A minibinder against V-type proton ATPase subunit E

The binder covers an exposed strand and the neighbouring helices of V-type proton ATPase subunit E from Chlamydia trachomatis serovar L2. This surface offers backbone hydrogen bonds and a hydrophobic patch bordered by charged side chains.

Target sequence: MADLSAQDKLKQICDALREETLKPAEEEAGSIVHNAREQAKRIVEEAKEEAQRIIRSAEETADQTLKKGEAALVQAGKRSLENLKQAVETKIFRESLGEWLDHVATDPEVSAKLVQALVQAVDAQGISGNLSAYIGKHVSARAVNEALGKEITSKLKEKGVSVGKFSGGAQLKVEERNWVLDMSSEVLLDLLTRFLQKDFREMIFQSC

Starting binder: SHHGAEIERVERTPESMEISAYFPRIGGSMTARFDMNGELLEARLPRNDDGRPVTEREMEEMQKILLRVHEELQ

Predicted structure:
Amino acid sequence: MADLSAQDKLKQICDALREETLKPAEEEAGSIVHNAREQAKRIVEEAKEEAQRIIRSAEETADQTLKKGEAALVQAGKRSLENLKQAVETKIFRESLGEWLDHVATDPEVSAKLVQALVQAVDAQGISGNLSAYIGKHVSARAVNEALGKEITSKLKEKGVSVGKFSGGAQLKVEERNWVLDMSSEVLLDLLTRFLQKDFREMIFQSC
Amino acid sequence: SHHGAEIERVERTPESMEISAYFPRIGGSMTARFDMNGELLEARLPRNDDGRPVTEREMEEMQKILLRVHEELQ
Repeated sequence: MADLSAQDKLKQICDALREETLKPAEEEAGSIVHNAREQAKRIVEEAKEEAQRIIRSAEETADQTLKKGEAALVQAGKRSLENLKQAVETKIFRESLGEWLDHVATDPEVSAKLVQALVQAVDAQGISGNLSAYIGKHVSARAVNEALGKEITSKLKEKGVSVGKFSGGAQLKVEERNWVLDMSSEVLLDLLTRFLQKDFREMIFQSC
Repeated sequence: SHHGAEIERVERTPESMEISAYFPRIGGSMTARFDMNGELLEARLPRNDDGRPVTEREMEEMQKILLRVHEELQ
């Protein structure tokens, strides 16, 4: 009976200690583990969301880079084709036209008409000064002077044309101004090439 | 573009500078050669784009513009 009474008190003391210290410690440990697991879940979920944002941003950048690359390739192809068309245009058109112009512009009658046109242009603009006329280096100045006549040659400082340093056509210098009105064959080729180039390109390439 | 001129070519020698330009507003071009002091040695003018004669006033304007370009390039 005393043994049972002492045993009952000992049990009561152990139960009280368990209730006051051990049980609250177990509950605190359980709460710590629960909160750590919940925080771990939040960390993982936030990391997944961030990874998805990074992936989407990278995909958008890759798509824009591909679109820019495709556009650049199309433009490079268009430029290459245009460069080829211009090279063909230049070789066929300028070489043939240049040969024709050199032949025509070395004709004394053509040279005389160019000099006359230049003198008349100066007169029409009211430009004053001593005029010197030059013709192509392979053209007869005598033949040009004969074709011009006294009306035009009398307006020239030398009373006739001089031979210039160019292959054909004409130049007129206003001596006081150092102005040269240039209708040499090289200049005529450049003017005719620019004037006719659109129509020539249409004839060569538009029929394709 | 320099003062409304489209510079097409610049060539230098020890004694001179030659400047070729197109003038879109006038529709014409000029090639001017200046000595190292800026004195005009020669200005070559083709006809304008539409075949009309370049006027004296237009020639003076082109020359003045190319002189300014020469001064800037020195």

The binder's fourth strand pairs with target Asn178, Val180 and Asp182, and a loop then leads to a helix lying against target Trp179. Below, residues numbered above 100 are the target's, and the rest are the binder's unless stated. Every structure and binding outcome here comes from computation, not experiment. Each mutant is compared with the parent sequence, the best design so far.

1. What follows from glutamine in place of loop Thr55, which touches Gln125, and valine in place of helix Met59, which rests on Trp179 and Leu181? Prediction: binding is essentially unchanged, and the parent sequence stays. Gln55 only grazes Gln125 and Val59 keeps Trp179 alone, suggesting some tolerance here.

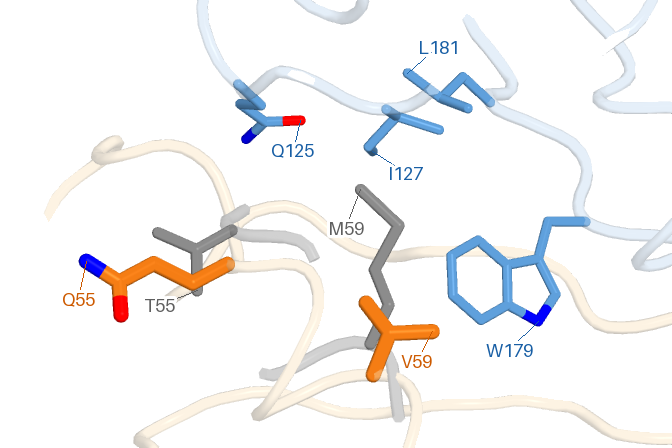
Met59Val and Thr55Gln near target Gln125, Trp179 and Leu181, with old side chains gray, new ones orange and target residues blue. Only one of the repeated predictions is pictured each time, with dashes for its possible hydrogen bonds; some don't hold up in repeat predictions, and the text doesn't count them.

2. Ala43 and Leu45 both pair with the target's strand, and Leu45 also contacts Trp179 and Leu181. What about glutamine in place of Ala43 and isoleucine in place of Leu45? Prediction: the mutant is predicted to bind far worse. It finds no reliable placement, so neither replacement can be singled out.

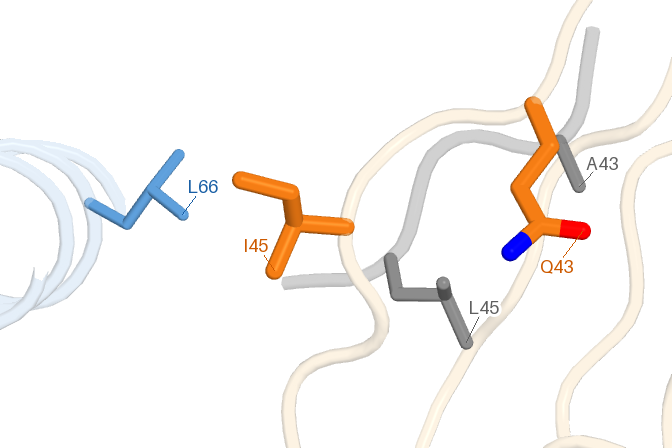
Leu45Ile and Ala43Gln, with target Leu66.

3. Suppose we put glutamate in place of loop Leu40, whose backbone bonds to Asn178, and tryptophan in place of strand Arg44, which lies against Val180? Prediction: the predicted effect is strongly negative. The modelled arrangement is too uncertain for contacts to explain why.

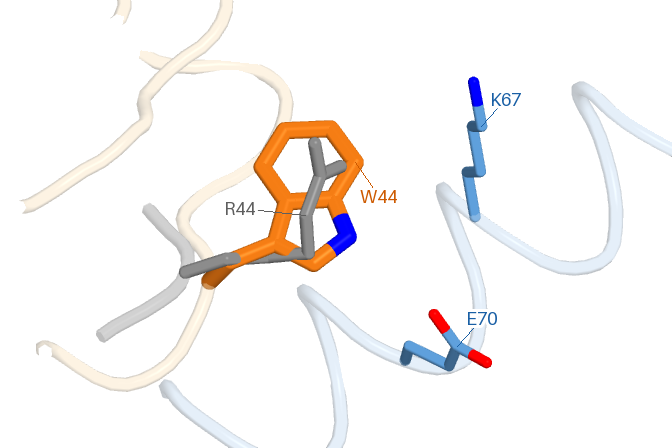
Arg44Trp, with target Lys67 and Glu70.

4. On the helix, Glu56 touches Ile127 and Trp179 and forms a salt bridge with Arg177, while Glu71 has no steady partner. What of leucine in place of Glu56 and tyrosine in place of Glu71? Prediction: the pair is predicted to diminish binding. Leu56 keeps the packing and adds a backbone hydrogen bond to Gln125, but losing the salt bridge and Leu45's bond to Asp182 may outweigh that in this mutant.

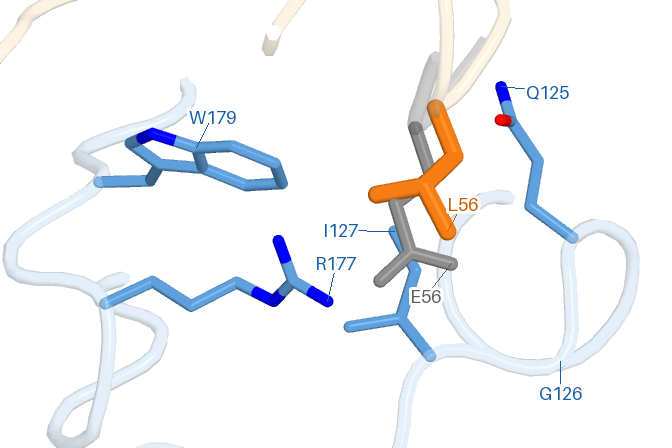
Glu56Leu among target Gln125, Ile127, Arg177 and Trp179.

5. How about threonine in place of Arg44, over Val180, and tryptophan in place of Glu56, the partner of Arg177? Prediction: this mutant is predicted to bind worse. Thr44 meets Asp182, and Trp56 hydrogen-bonds to Gln125 while covering Ile127 and Trp179. The larger ring may not repay the loss, again, of the salt bridge and Leu45's bond to Asp182.

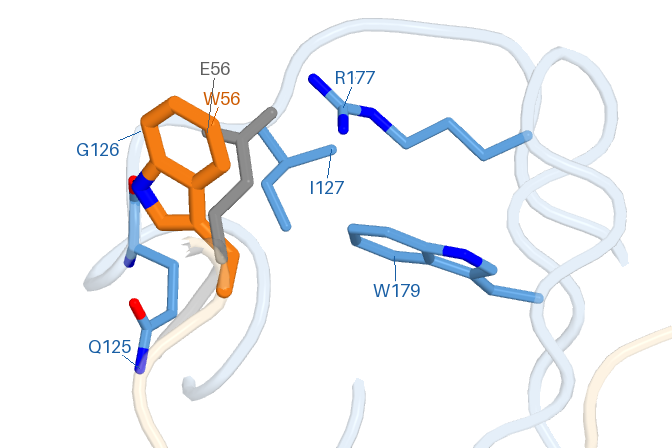
Glu56Trp among target Gln125, Ile127, Arg177 and Trp179.

6. What happens with isoleucine in place of Leu45, against Trp179 and Leu181, and leucine in place of Asn48, a loop residue without steady contact? Prediction: the predicted effect is positive, and both replacements enter the parent sequence. Ile45 adds packing against Val180, though it lacks the Asp182 bond, and Leu48 finds no lasting partner. Beta-branched isoleucine suits strands, which may help, but the credit cannot be divided.

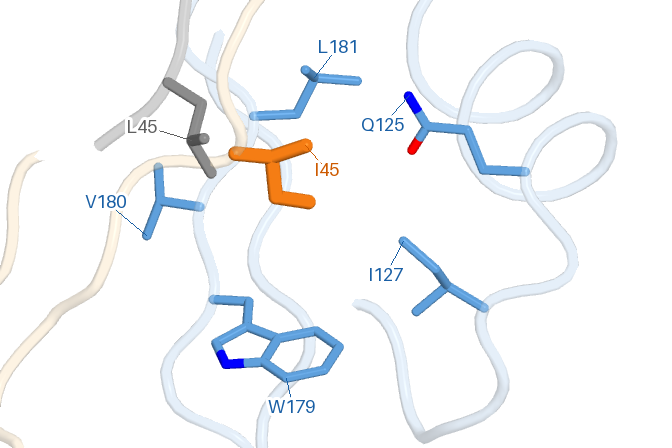
Leu45Ile beside target Trp179, Val180 and Leu181.

7. Ile45 now spans Trp179, Val180 and Leu181, and loop Pro53 touches Gln125. What of leucine in place of Ile45 and isoleucine in place of Pro53? Prediction: together they are predicted to diminish binding. Ile53 still meets Gln125, but Leu45's side chain retains only Leu181, so thinner strand packing is a plausible cause.

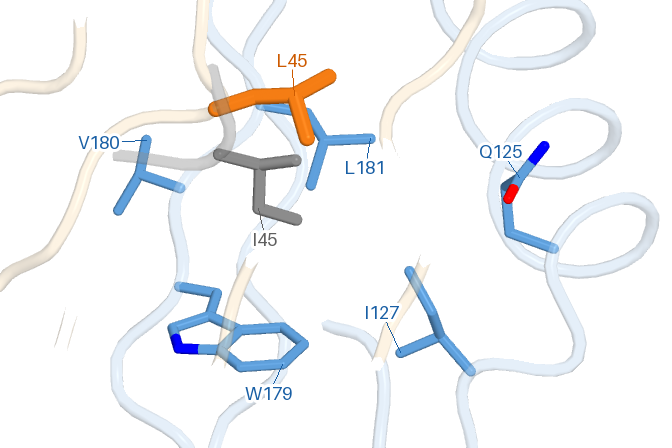
Ile45Leu beside target Trp179, Val180 and Leu181.

8. What if we put proline in place of loop Val54, which grazes Gln125, and leucine in place of Glu56, which engages Arg177 and Trp179? Prediction: the mutant is predicted to bind better and becomes the parent sequence. Leu56 contacts Ile127 and Trp179, its backbone bonds to Gln125, and Ile45 gains the Asp182 bond. Pro54 hardly reaches the target, but may stiffen the loop so that leucine fits better than in mutant 4.

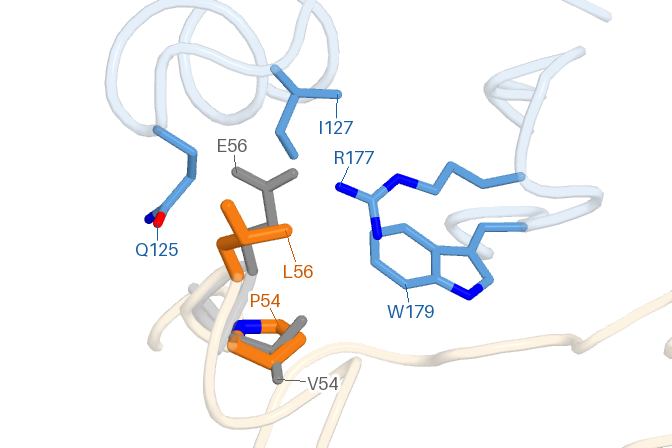
Glu56Leu and Val54Pro near target Gln125, Ile127, Arg177 and Trp179.

9. On the strand, Leu41 only brushes Asn178, and Arg44 now skims Val180 and Asp182. What comes of glutamine in place of Leu41 and methionine in place of Arg44? Prediction: the predicted effect is strongly negative. Met44 settles against Val180 and Asp182, but Ile45 loses its Asp182 bond and the loop leaves Met183 and Ala121, perhaps reflecting poorer seating.

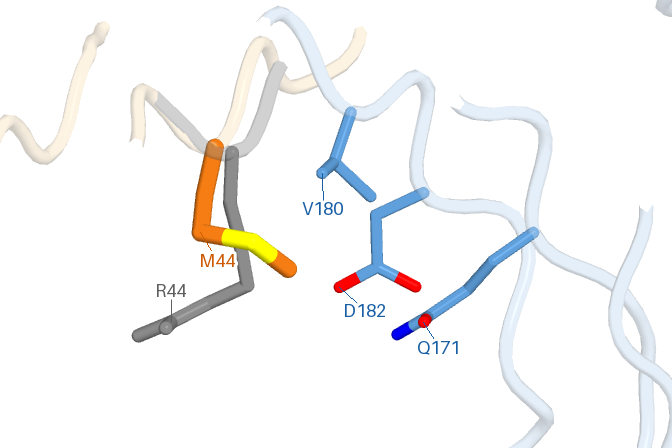
Arg44Met near target Gln171, Val180 and Asp182.

10. And valine in place of Leu48, at the fringe of Leu191, with leucine in place of helix Glu60, which bridges to Arg177 and touches Trp179? Prediction: this is predicted to diminish binding sharply. No dependable complex emerges. Leucine cannot pair with arginine's charge, so removing the remaining salt bridge to Arg177 may be responsible.

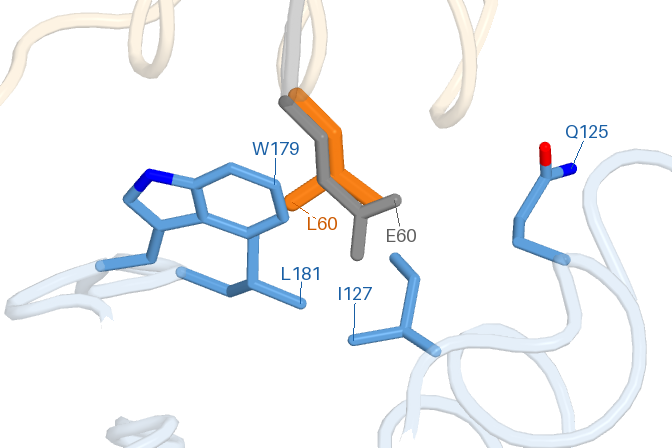
Glu60Leu, with target Gln125, Ile127, Trp179 and Leu181.

11. Pro53 now rests on Ala121, and helix Gln63 hydrogen-bonds to Trp179. What do isoleucine in place of Pro53 and glutamate in place of Gln63 do? Prediction: the mutant is predicted to bind far worse. Ile53 reaches Ala121, Gln125 and Leu181, and Glu63 adds a bridge to Arg177. However, Ile45 loses Trp179 and Leu56 loses Gln125 and Ile127, so the new contacts may displace more useful ones.

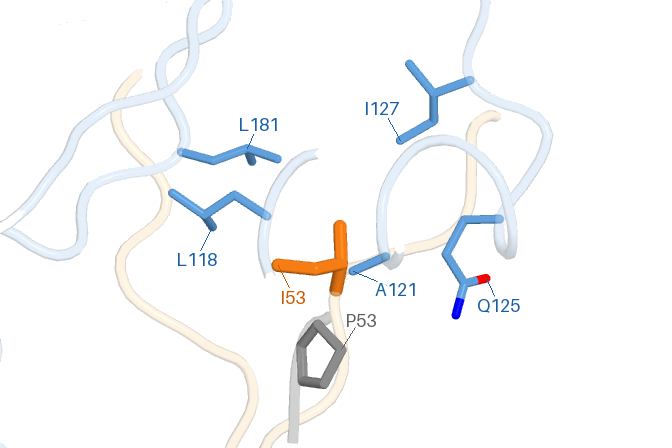
Pro53Ile near target Ala121, Gln125 and Leu181.

12. What should we expect from methionine in place of Ile45, on Trp179 and Leu181, and tyrosine in place of Leu56, on Ile127 and Trp179? Prediction: the predicted effect is strongly negative. The binder has no trustworthy position, possibly because two longer side chains crowd the space around Trp179.

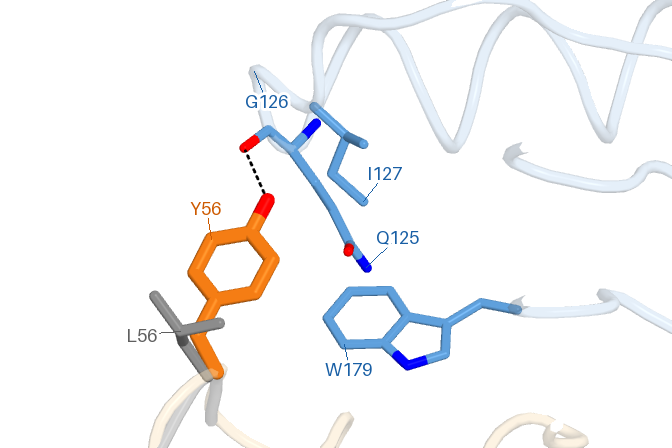
Leu56Tyr, with target Gln125, Ile127 and Trp179.

13. How does glutamate fare in place of both Leu41, just reaching Asn178, and Leu56, against Ile127 and Trp179? Prediction: the mutant is predicted to bind worse. Glu56 recovers the Arg177 bridge, yet Ile45 comes away from Trp179 and Leu181. That hydrophobic packing may be worth more than the extra charge pair.

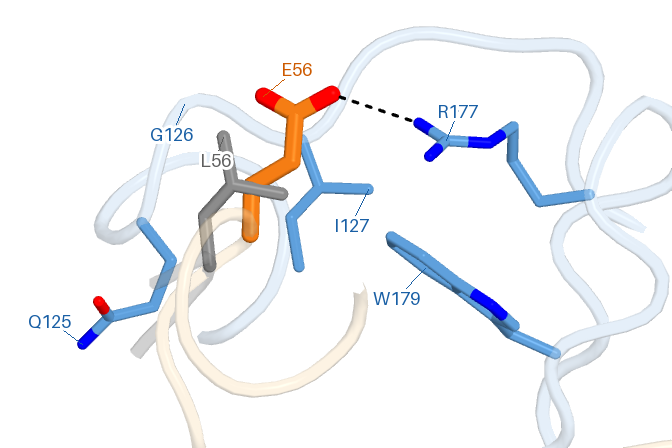
Leu56Glu among target Ile127, Arg177 and Trp179.

14. Arg44 lightly touches Val180 and Asp182, as Leu48 does Leu191. What about valine in place of each? Prediction: the predicted effect is negative. Val44 lies against Asp182, and Val48 skims Leu191 and Arg194. These small differences do not explain the result.

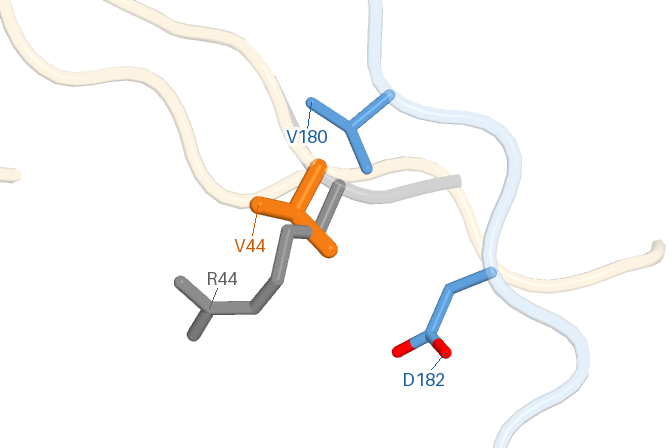
Arg44Val beside target Val180 and Asp182.

15. In the loop, what follows from phenylalanine in place of Pro46, which brushes Asp182 and Val187, and serine in place of Thr55, which contacts Gln125? Prediction: the pair is predicted to diminish binding. Phe46 covers Val187, Leu188 and Leu191, but Ser55 scarcely reaches Gln125 and Arg47 leaves Met183. Losing proline's rigidity may also cost something.

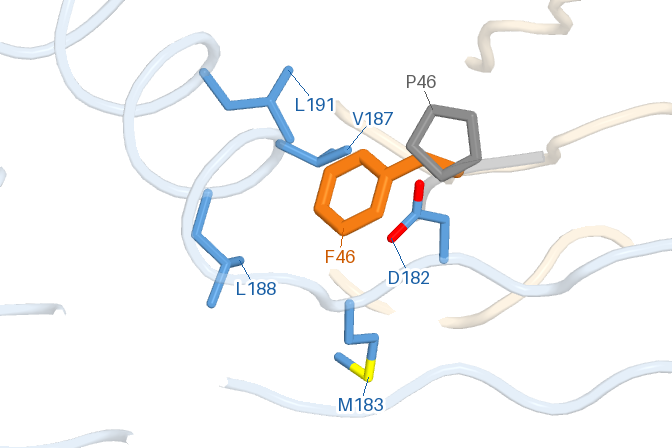
Pro46Phe near target Val187, Leu188 and Leu191.

16. Ile45 and Met59 both lean on Trp179. What happens with methionine in place of Ile45 and tryptophan in place of Met59? Prediction: this mutant is predicted to bind far worse. The binder shifts, with Trp59 against Trp179 and Leu181, while Met45 loses Trp179 and the Asp182 bond. Added bulk may be prying the strands apart.

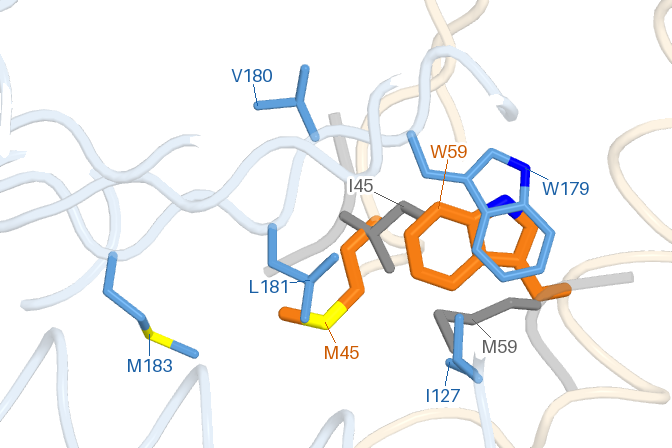
Ile45Met and Met59Trp near target Trp179, Val180 and Leu181.

17. What of glutamate in place of Gln63, bonded to Trp179, and arginine in place of terminal Gln74, which has no steady contact? Prediction: the predicted effect is about neutral, and neither replacement is kept. Glu63 retains the hydrogen bond and bridges to Arg177, perhaps redundantly beside Glu60. This suggests that Glu63 alone does not account for mutant 11.

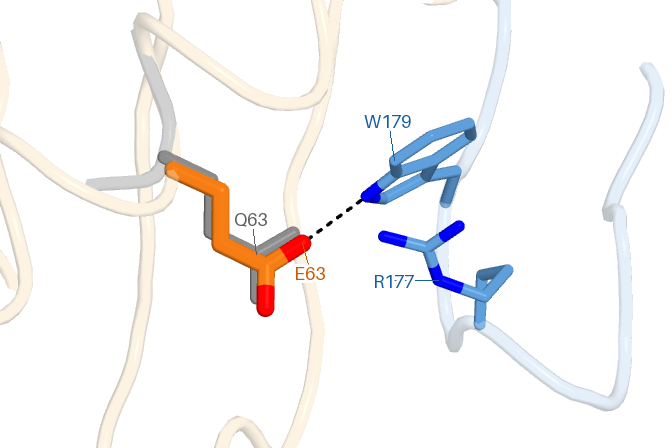
Gln63Glu beside target Arg177 and Trp179.

18. Suppose the loop has proline in place of Arg47, which touches Met183, and isoleucine in place of Pro53, which touches Ala121? Prediction: the pair is predicted to boost binding, and both are kept. Pro47 contacts Met183 and Leu191, while Ile53 nestles among Leu118, Ala121 and Met183. Since Ile53 also appears in the poorer mutants 7 and 11, Pro47 may shape the loop to direct it into this hydrophobic patch.

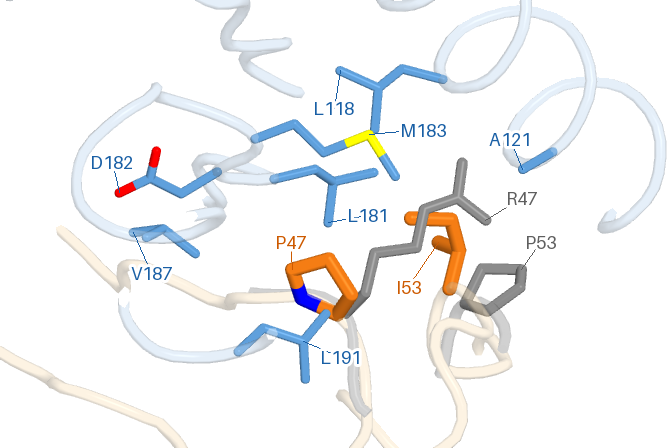
Arg47Pro and Pro53Ile near target Leu118, Ala121, Met183 and Leu191.

Mutant 18 is the best overall and is predicted to bind far better than the start, with a confidently modelled interface. It carries Ile45, Pro47, Leu48, Ile53, Pro54 and Leu56.

Final binder: SHHGAEIERVERTPESMEISAYFPRIGGSMTARFDMNGELLEARIPPLDDGRIPTLREMEEMQKILLRVHEELQ

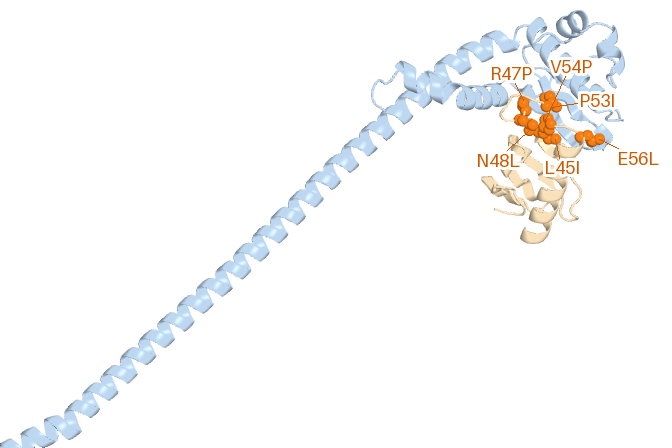
The final complex, with the target pale blue, the binder pale orange and side chains that differ from the start as orange spheres.

What does this target want from a binder? The predictions favor a strand that pairs with Asn178, Val180 and Asp182 through binder positions 43 and 45, with isoleucine at 45 against Trp179 and Leu181. On the helix, they favor medium-sized hydrophobic side chains at 56 and 59 around Trp179, glutamate at 60 facing Arg177, and a hydrogen-bonding side chain at 63. In the loop, they favor isoleucine at 53 accompanied by prolines at 46, 47 and 54, while Asp49 pairs with Arg194.

The predictions argue against methionine at 45, aromatic rings at 56 or 59, and removing Glu60, Leu41 or Arg44, which bridges to Asp182 in the final model. Because the replacements come in pairs, these preferences depend on context, and added contacts are not expected to help when they unseat the packing around Trp179.